Mutations in an antibody Fv modelled against an HMA domain-containing protein

The binder, an antibody Fv, covered an exposed strand edge of an HMA domain-containing protein from Actinomycetota, together with the adjoining helix and part of the sheet face. This surface mixed small and aliphatic side chains with polar groups and a few charges. All structures and outcomes described here were computed by a structure prediction model, and none was measured at the bench.

Target sequence: MTVVTETLQVSGIRCERCVERLAAALRDHDGLEGANANLMGVVTLSWDDERTDRGHLLDAMSRAGFHEVATAE

Starting Fv: VH: QVQLQESGGGLVNLGGSMTLSCVASGFEFIVIDMSWVRQTPEKTLELVAAINPLLNKLYYPDTLKGRVTISRDNAKKTLYLQMSSLNFEDTALYYCARPLDLGFELGYWGQGTTVTVSS VL: DIELTQSPPSLPVSLGDQVSISCRSSQSLRYSNGNNNLHWYLQKPGQSPKLVIYKGSNRFSGVPDRFSGSGSGTDFTLKISRVAAEDLGLYFCSQVSFKSGTFGSGTKLEIK

Here is the predicted structure of the unmutated complex.
């Protein structure tokens, strides 16, 4: 098992209901081992890269209306 | 500022049950991981339970599975630990804790609440 | 499960000494991004544990630069140059992840 951890900026997280929708999008994703988010749109994902990958996780979030955004510098 | 206050400890009979509470403030309770860690009289630290609120995933060490339950009440911003079938090894100081940030390093700890299992 | 073997169990010192505490993991704690999932705590008498070093080598806010963490994978070291009175107490290494949470057995740093 190789764990990958990544922190992303994500659009669409504005309230507790948004957090519930994000949770529903990710809850049963095979290989996703941990996820944390704040109401500022920062999401940290930890996954087993033998069972899933970044693209599948982003697709799951995107289907629920949550899209990765570029980080400002 | 982050504050964590545990309560609900005390004396409990062998084989009994009890529920500990941790009232939280100063952060986004609904989205942050939370943990219960206990310290035995020998000063050993043991993770007792953890909850990832986003995935609704719960962690228990194998030795405790079946007799501990972690839960939370978002409206009261309170974390709970329910323990049953208590034995002498459960005598400890119980802390609630949360990560420093969105990682796993436990950066914030409460003062602890003591559970004593009596013979 | 991941085991953490911490040594020594006790470190009697004089103030000003340089000391090292070792923590060895039964499995690699290195993430694919290069970060190490190993943290160090200090518990002073009558207090809760306080974070000192996180992710192998990062000092927590307010921790003096006489503290340093090093190592990678399975072998980690906490070093204290010039031990001060406020550094005395019980030190723990720890790893917590999505599947696991473990603490080392502790190292008591005390005046000899």
């Amino acid at each position: 098992m190789t764990v990958v951890t990544e922190t992303l900026q994500v659009s669409g997280i504005r309230c507790e209901r948004c957090v519930e929708r994000l949770a529903a999008a990710l809850r049963d994703h095979d290989g996703l081992e941990g996820a944390n988010a704040n109401l500022m749109g920062v999401v940290t994902l930890s996954w087993d890269d033998e069972r899933t990958d970044r693209g599948h996780l982003l697709d799951a979030m995107s289907r629920a209306g949550f899209h990765e955004v570029a980080t400002a510098e | 500022q982050v504050q964590l206050q545990e309560s609900g400890g005390g004396l409990v009979n062998l084989g009994g049950s009890m529920t500990l509470s941790c009232v939280a403030s100063g952060f986004e309770f609904i989205v942050i991981d939370m943990s219960w860690v206990r310290q035995t009289p020998e000063k050993t630290l043991e993770l007792v339970a953890a909850i990832n609120p986003l995935l609704n995933k719960l962690y228990y060490p194998d030795t405790l599975k079946g007799r501990v339950t972690i839960s939370r009440d978002n409206a009261k911003k309170t974390l709970y630990l329910q323990m049953s079938s208590l034995n002498f090894e459960d005598t400890a100081l119980y802390y609630c804790a949360r990560p420093l940030d969105l990682g796993f390093e436990l950066g914030y700890w409460g003062q602890g609440t003591t559970v004593t299992v009596s013979s | 499960d991941i085991e953490l073997t911490q040594s020594p169990p006790s470190l009697p010192v004089s103030l000003g000494d340089q000391v090292s505490i070792s923590c060895r993991s039964s499995q690699s704690l290195r993430y694919s991004n290069g970060n190490n999932n190993l943290h160090w705590y200090l518990q002073k008498p009558g207090q809760s544990p306080k974070l000192v070093i996180y992710k192998g080598s990062n000092r927590f806010s307010g921790v003096p630069d006489r503290f340093s963490g090093s190592g990678s994978g399975t072998d980690f070291t906490l070093k204290i140059s010039r031990v001060a009175a406020e550094d005395l107490g019980l030190y723990f290494c720890s790893q917590v992840s999505f599947k696991s949470g473990t603490f080392g057995s502790g190292t008591k740093l005390e005046i000899k």

Residues are numbered sequentially along each chain. Binder residues carry a VH or VL label, and unlabelled residues belong to the target. Each design was compared with the parent sequence, meaning the best one found up to that point.

The first design carried VH L54D in CDR-H2, where the leucine had rested against Ala23, Ala35 and Asn36. It was predicted to bind worse than the starting Fv, which remained the parent sequence. The model could not place the mutant with confidence. A carboxylate beside two alanines would probably lose water without gaining a compensating partner.

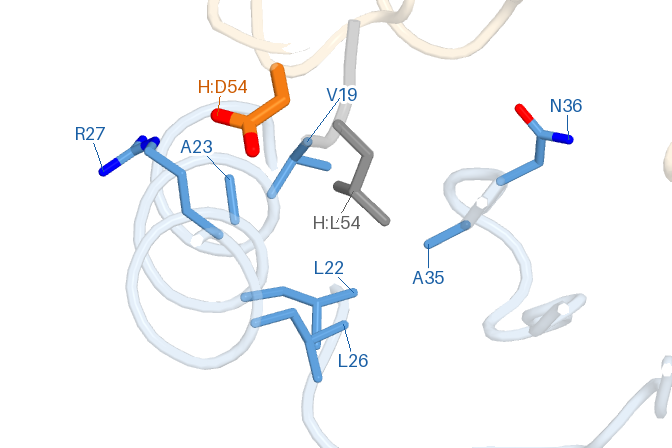
VH L54D overlaid on the parent pose near Ala23, Ala35 and Asn36, with the old side chain in gray, the new one in orange and target residues in blue. Each close-up shows one of several predicted models, with close polar atoms joined by dashes; the text goes by what most predictions agree on, which may be fewer bonds.

The next design paired VH L102S in CDR-H3 with VL S32W in CDR-L1. VH Leu102 had contacted Asn36, Ala37 and Val42 and hydrogen-bonded through its backbone to Asn36, while VL Ser32 had only grazed Thr2, Val3 and Val4. The pair was predicted to be neutral and was not kept. The backbone of VH Ser102 now bonded to Thr7, and VL Trp32 lay against Val4. VH Asp33 and VH Asp101 gained hydrogen bonds to Asn36 and Asn38, respectively, and VL Lys99 left Met1. Gains and losses may have cancelled, but the two mutations could not be assessed separately.

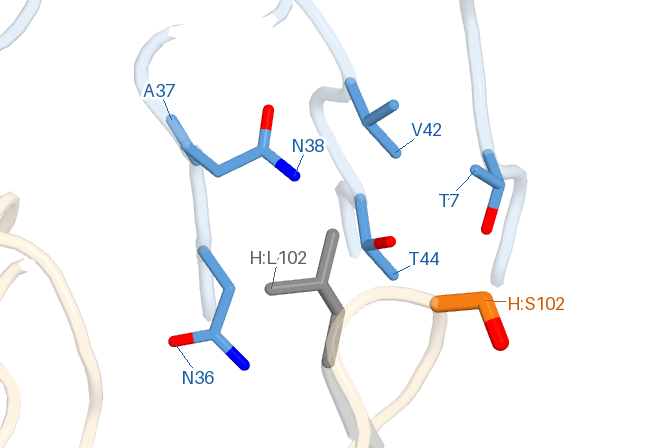
VH L102S among Thr7, Asn36, Ala37 and Val42.

VH L55F was then combined with VL F98S. The leucine, in CDR-H2, had nestled among Leu26, Leu32, Gly34 and Ala35, and the phenylalanine, in CDR-L3, had covered Val3 and Glu33. This design scored below the parent sequence and was dropped. No reliable binding geometry emerged. Crowding by the new VH ring or loss of the VL ring could each have been responsible.

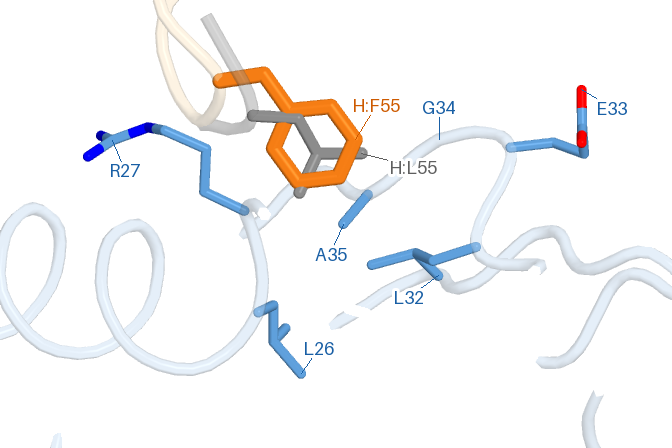
VH L55F beside Leu26, Leu32, Gly34 and Ala35.

VH L102D, made alone, replaced the CDR-H3 leucine that had lain against Asn36, Ala37 and Val42. The mutation was computed to be strongly favorable, and this design became the parent sequence. VH Asp102 contacted Thr7 and formed a backbone hydrogen bond to it. Asn36 acquired a contact with VH Ile32 and a bond to the backbone of VH Asp33, the backbone of VH Leu54 bonded to Arg27, and VL Lys99 lost Met1. A short polar residue may have allowed the loops to settle more closely around Asn36. However, the serine design had shown a similar rearrangement without a net benefit, so either aspartate contributed something more or the accompanying VL tryptophan had masked a gain.

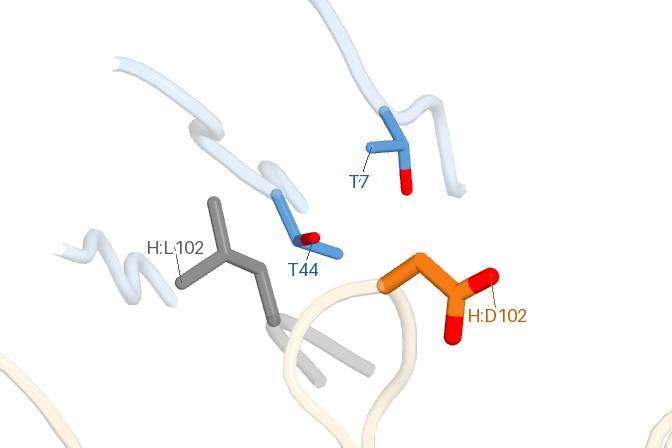
VH L102D near Thr7 and Thr44, with the earlier binder overlaid on the new pose.

At the neighboring position, VH G103R replaced a glycine that had lightly brushed Thr7, Asn36 and Thr44. The design was predicted to bind far worse and was discarded. Its placement on the target was uncertain. The glycine probably let CDR-H3 pass close to the sheet, leaving little room for a long side chain, and may also have supplied backbone flexibility.

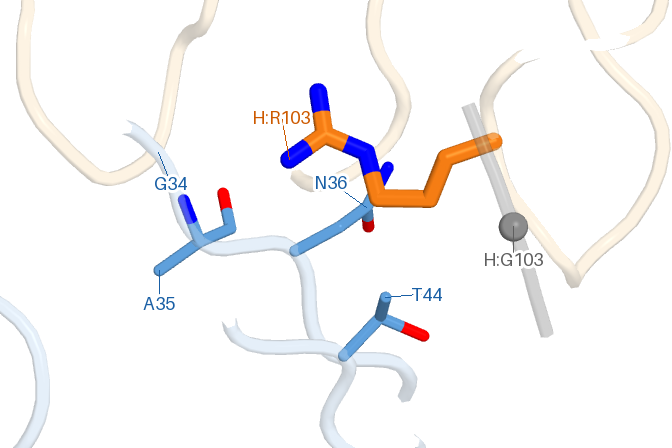
VH G103R with Gly34, Ala35, Asn36 and Thr44.

VH D101N exchanged a CDR-H3 carboxylate for an amide of nearly the same shape. The aspartate had hydrogen-bonded to Asn38 through its side chain and to Thr44 through its backbone. The change was expected to hurt, and the parent sequence stood. VH Asn101 retained the Thr44 bond but lost the one to Asn38, suggesting that the target amide preferred the stronger, charged acceptor.

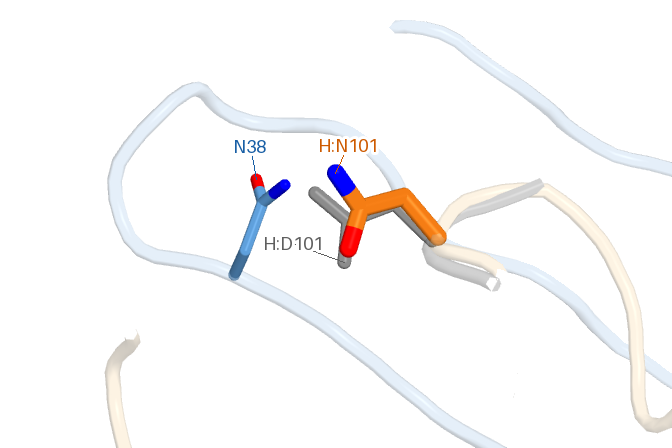
VH D101N next to Asn38.

Another design joined VH P53T to VL S32A. In the parent sequence, the backbone of this CDR-H2 proline had bonded to Arg27, and the serine had bonded to Asp49. Together the mutations were predicted to be deleterious, and neither was retained. VH Thr53 made no persistent contact, and VL Ala32 merely skimmed Thr2, Val3 and Val4. VH Leu54 shifted from Ala23 toward Ala37 and VH Lys57 lost its bond to the Leu32 backbone, although the VH Gly103 backbone gained one to Asn36. Removing the proline may have loosened CDR-H2, but loss of the serine hydroxyl could also have mattered.

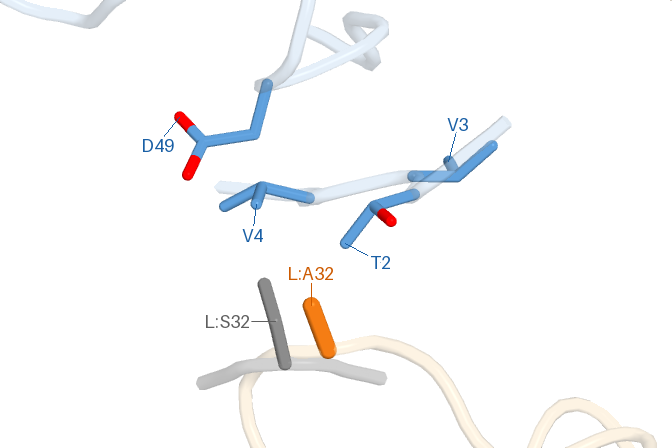
VL S32A near Thr2, Val3, Val4 and Asp49.

VH L55I and VH K57V altered two CDR-H2 positions at once. The leucine had fitted against Leu26 and the stretch from Leu32 to Ala35, and the lysine had donated a hydrogen bond to the Leu32 backbone. This design scored far below the parent sequence and was set aside. The model found no dependable pose. Valine cannot make the lysine's bond, and isoleucine branches closer to the backbone than leucine, so either mutation might have disturbed the fit.

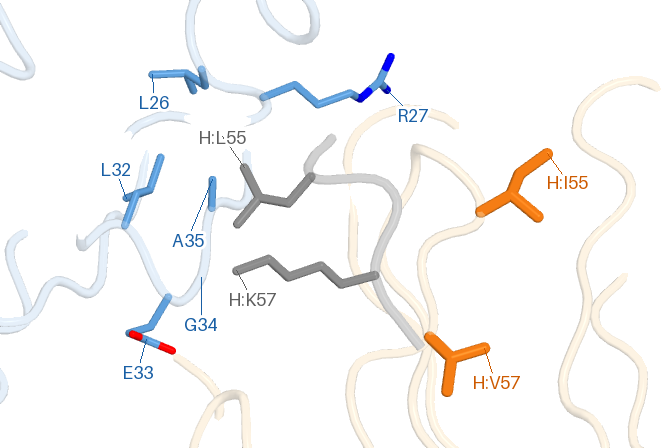
VH L55I and VH K57V superposed on the parent pose beside Leu26, Leu32, Glu33, Gly34 and Ala35.

VH L55F was next examined by itself, again replacing the leucine lodged between Leu26 and the strand edge. It was computed to be highly unfavorable and was not carried forward. The complex could not be modelled confidently. Thus the phenylalanine was sufficient to impair predicted binding in this background, probably because a broad, rigid ring did not fit the hollow.

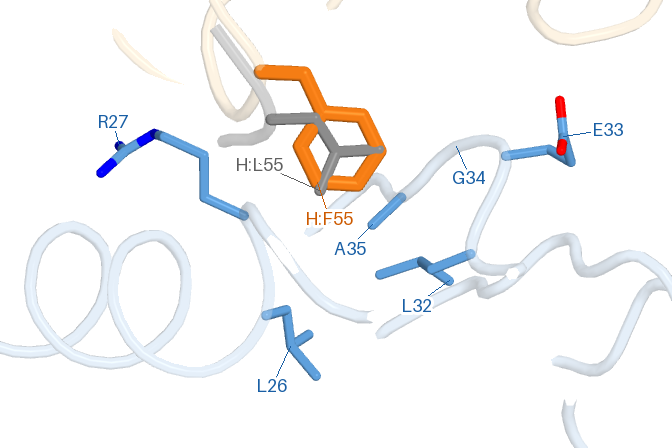
VH L55F facing Leu26 and the segment from Leu32 to Ala35.

VH L55D put a smaller, charged side chain in place of the same leucine and its contacts with Leu26 and Leu32 through Ala35. Predicted binding was far worse, leaving the parent sequence unchanged. Again there was no trustworthy pose. Aspartate would have brought a charge into nonpolar surroundings close to Glu33. Taken with the phenylalanine result, this suggested that the site selected for both shape and hydrophobicity.

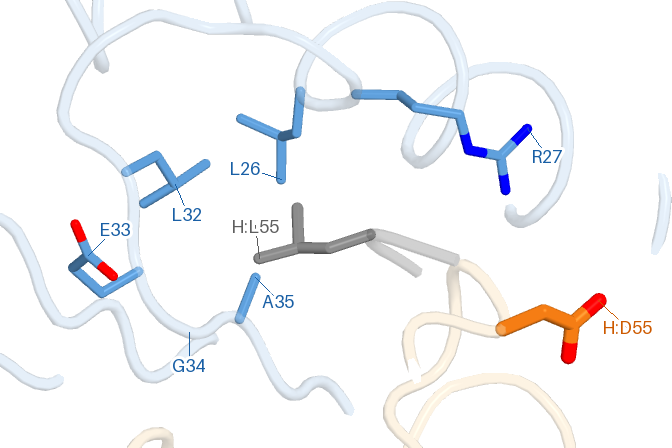
VH L55D laid onto the parent pose near Leu26, Leu32, Glu33 and Ala35.

VH D101S shortened the CDR-H3 residue whose side chain had bonded to Asn38 and whose backbone had bonded to Thr44. The mutation was expected to hurt considerably and was rejected. Only the Thr44 bond survived. Farther away, VH Leu54 lost its backbone bond to Arg27 and VL Asn33 lost contact with Val4. Both replacements of VH Asp101 had now broken the link to Asn38, and serine may have fared especially poorly because it lacked the reach as well as the charge.

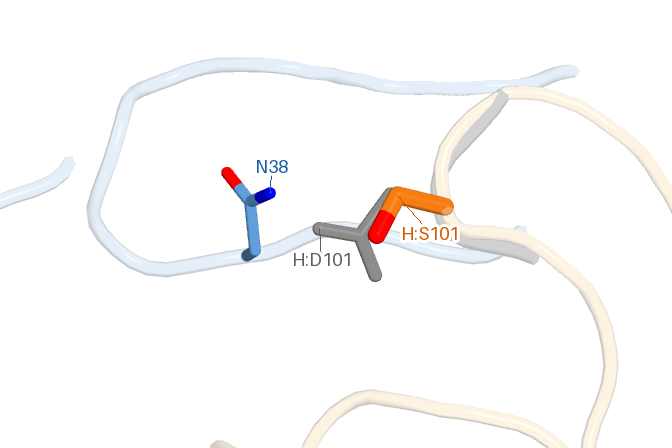
VH D101S opposite Asn38.

VH L54I substituted an isomer for the leucine that had contacted Ala23, Ala35 and Asn36 and bonded through its backbone to Arg27. This design was predicted to bind better and was adopted as the parent sequence. VH Ile54 kept the three packing partners but not the Arg27 bond, so the contacts alone did not explain the gain. Unlike aspartate, isoleucine preserved the nonpolar character of the position, and its branching may have suited the surface better.

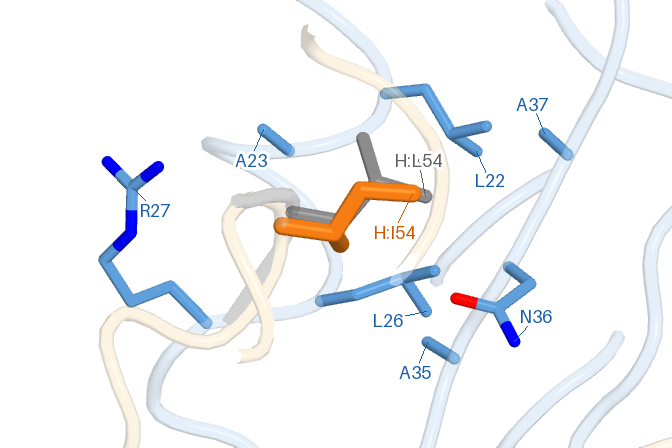
VH L54I among Ala23, Leu26, Arg27, Ala35 and Asn36.

VH G103Y was introduced together with VL S32D. The glycine had been in marginal contact with Thr7, Asn36 and Thr44, as had the serine with Thr2, Val3, Val4 and Asp49. The combination was predicted to be strongly deleterious and was abandoned. It yielded no convincing pose. A lack of space at VH position 103 would agree with the arginine result, although repulsion between VL Asp32 and Asp49 could have contributed.

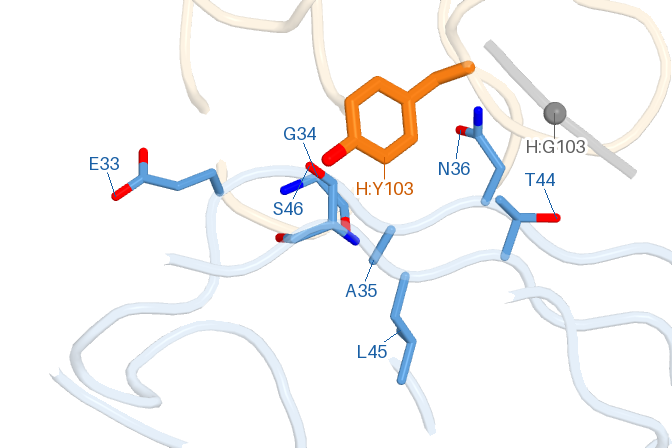
VH G103Y overlaid on the parent pose near Gly34, Asn36, Thr44 and Ser46.

In CDR-H1, VH I30T and VH V31A reduced the size of two adjacent side chains. Both had touched Val19, and the valine had also contacted Ala37 and shared a backbone-to-backbone hydrogen bond with it. The pair was expected to help, and both mutations entered the parent sequence. VH Ala31 kept all of the valine's interactions, while VH Thr30 only just reached Glu16 and Val19. Less bulk may have eased the approach of the loop to the Ala37 backbone, but no new bond accounted for the gain, and neither mutation was tested alone.

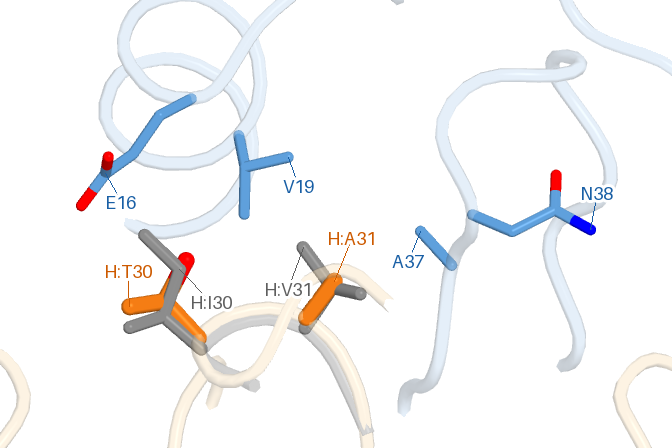
VH I30T and VH V31A near Glu16, Val19 and Ala37.

VH E28H was combined with VL F98Q. The CDR-H1 glutamate had contacted Leu39 and the like-charged Glu16, and the phenylalanine by then made only faint contact with Glu33. The design scored below the parent sequence and was not kept. VH His28 contacted Val19 and hydrogen-bonded to Glu16, as did VH Thr30 to the latter, while VL Gln98 lay against Glu33 and Gly34. CDR-L1 also picked up Met1. However, VH Lys57 lost a salt bridge with Glu33, and the contact between VH position 28 and Leu39 disappeared. These losses may have outweighed the new contacts, though they could not be assigned to either mutation alone.

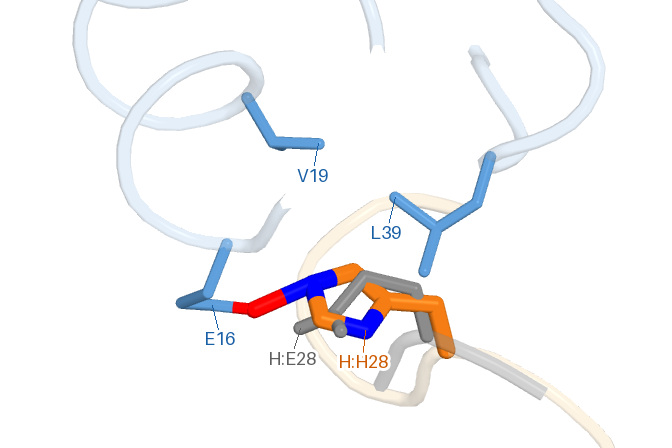
VH E28H with Glu16, Val19 and Leu39.

The best design overall carried VH I30T, V31A, L54I and L102D, with VL unchanged. It was predicted to bind far better than the starting Fv, and its interface was modelled with confidence.

Final Fv: VH: QVQLQESGGGLVNLGGSMTLSCVASGFEFTAIDMSWVRQTPEKTLELVAAINPILNKLYYPDTLKGRVTISRDNAKKTLYLQMSSLNFEDTALYYCARPLDDGFELGYWGQGTTVTVSS VL: DIELTQSPPSLPVSLGDQVSISCRSSQSLRYSNGNNNLHWYLQKPGQSPKLVIYKGSNRFSGVPDRFSGSGSGTDFTLKISRVAAEDLGLYFCSQVSFKSGTFGSGTKLEIK

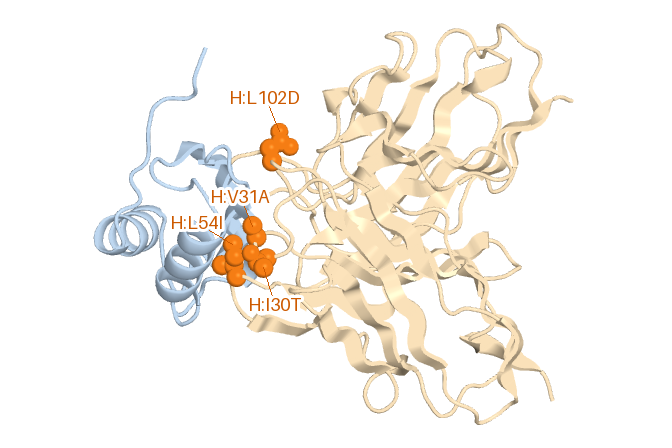
The final complex, with the target in pale blue, the binder in pale orange and the side chains that differ from the start as orange spheres.

The predictions favored a binder that gripped the strand from Glu33 to Asn38 with compact nonpolar side chains and well-placed hydrogen bonds. Toward the helix, they favored leucine at VH 55, against Leu26 and Leu32, and an aliphatic residue at VH 54, with isoleucine ahead of leucine. On the sheet face, they favored aspartate at VH 101 for Asn38, aspartate at VH 102 beside Thr7, and glycine at VH 103. Threonine and alanine at VH 30 and 31 were preferred as a pair near Val19 and Ala37.

The final model also had VH Asp33 and VH Asn52 bonding to Asn36, VH Phe104 spread across the sheet, and VH Lys57 and VL Lys99 forming salt bridges with Glu33, although none of these residues was mutated in isolation. The predictions argued against aspartate at VH 54 or 55, an aromatic ring at VH 55, bulk at VH 103, and removal of the carboxylate at VH 101.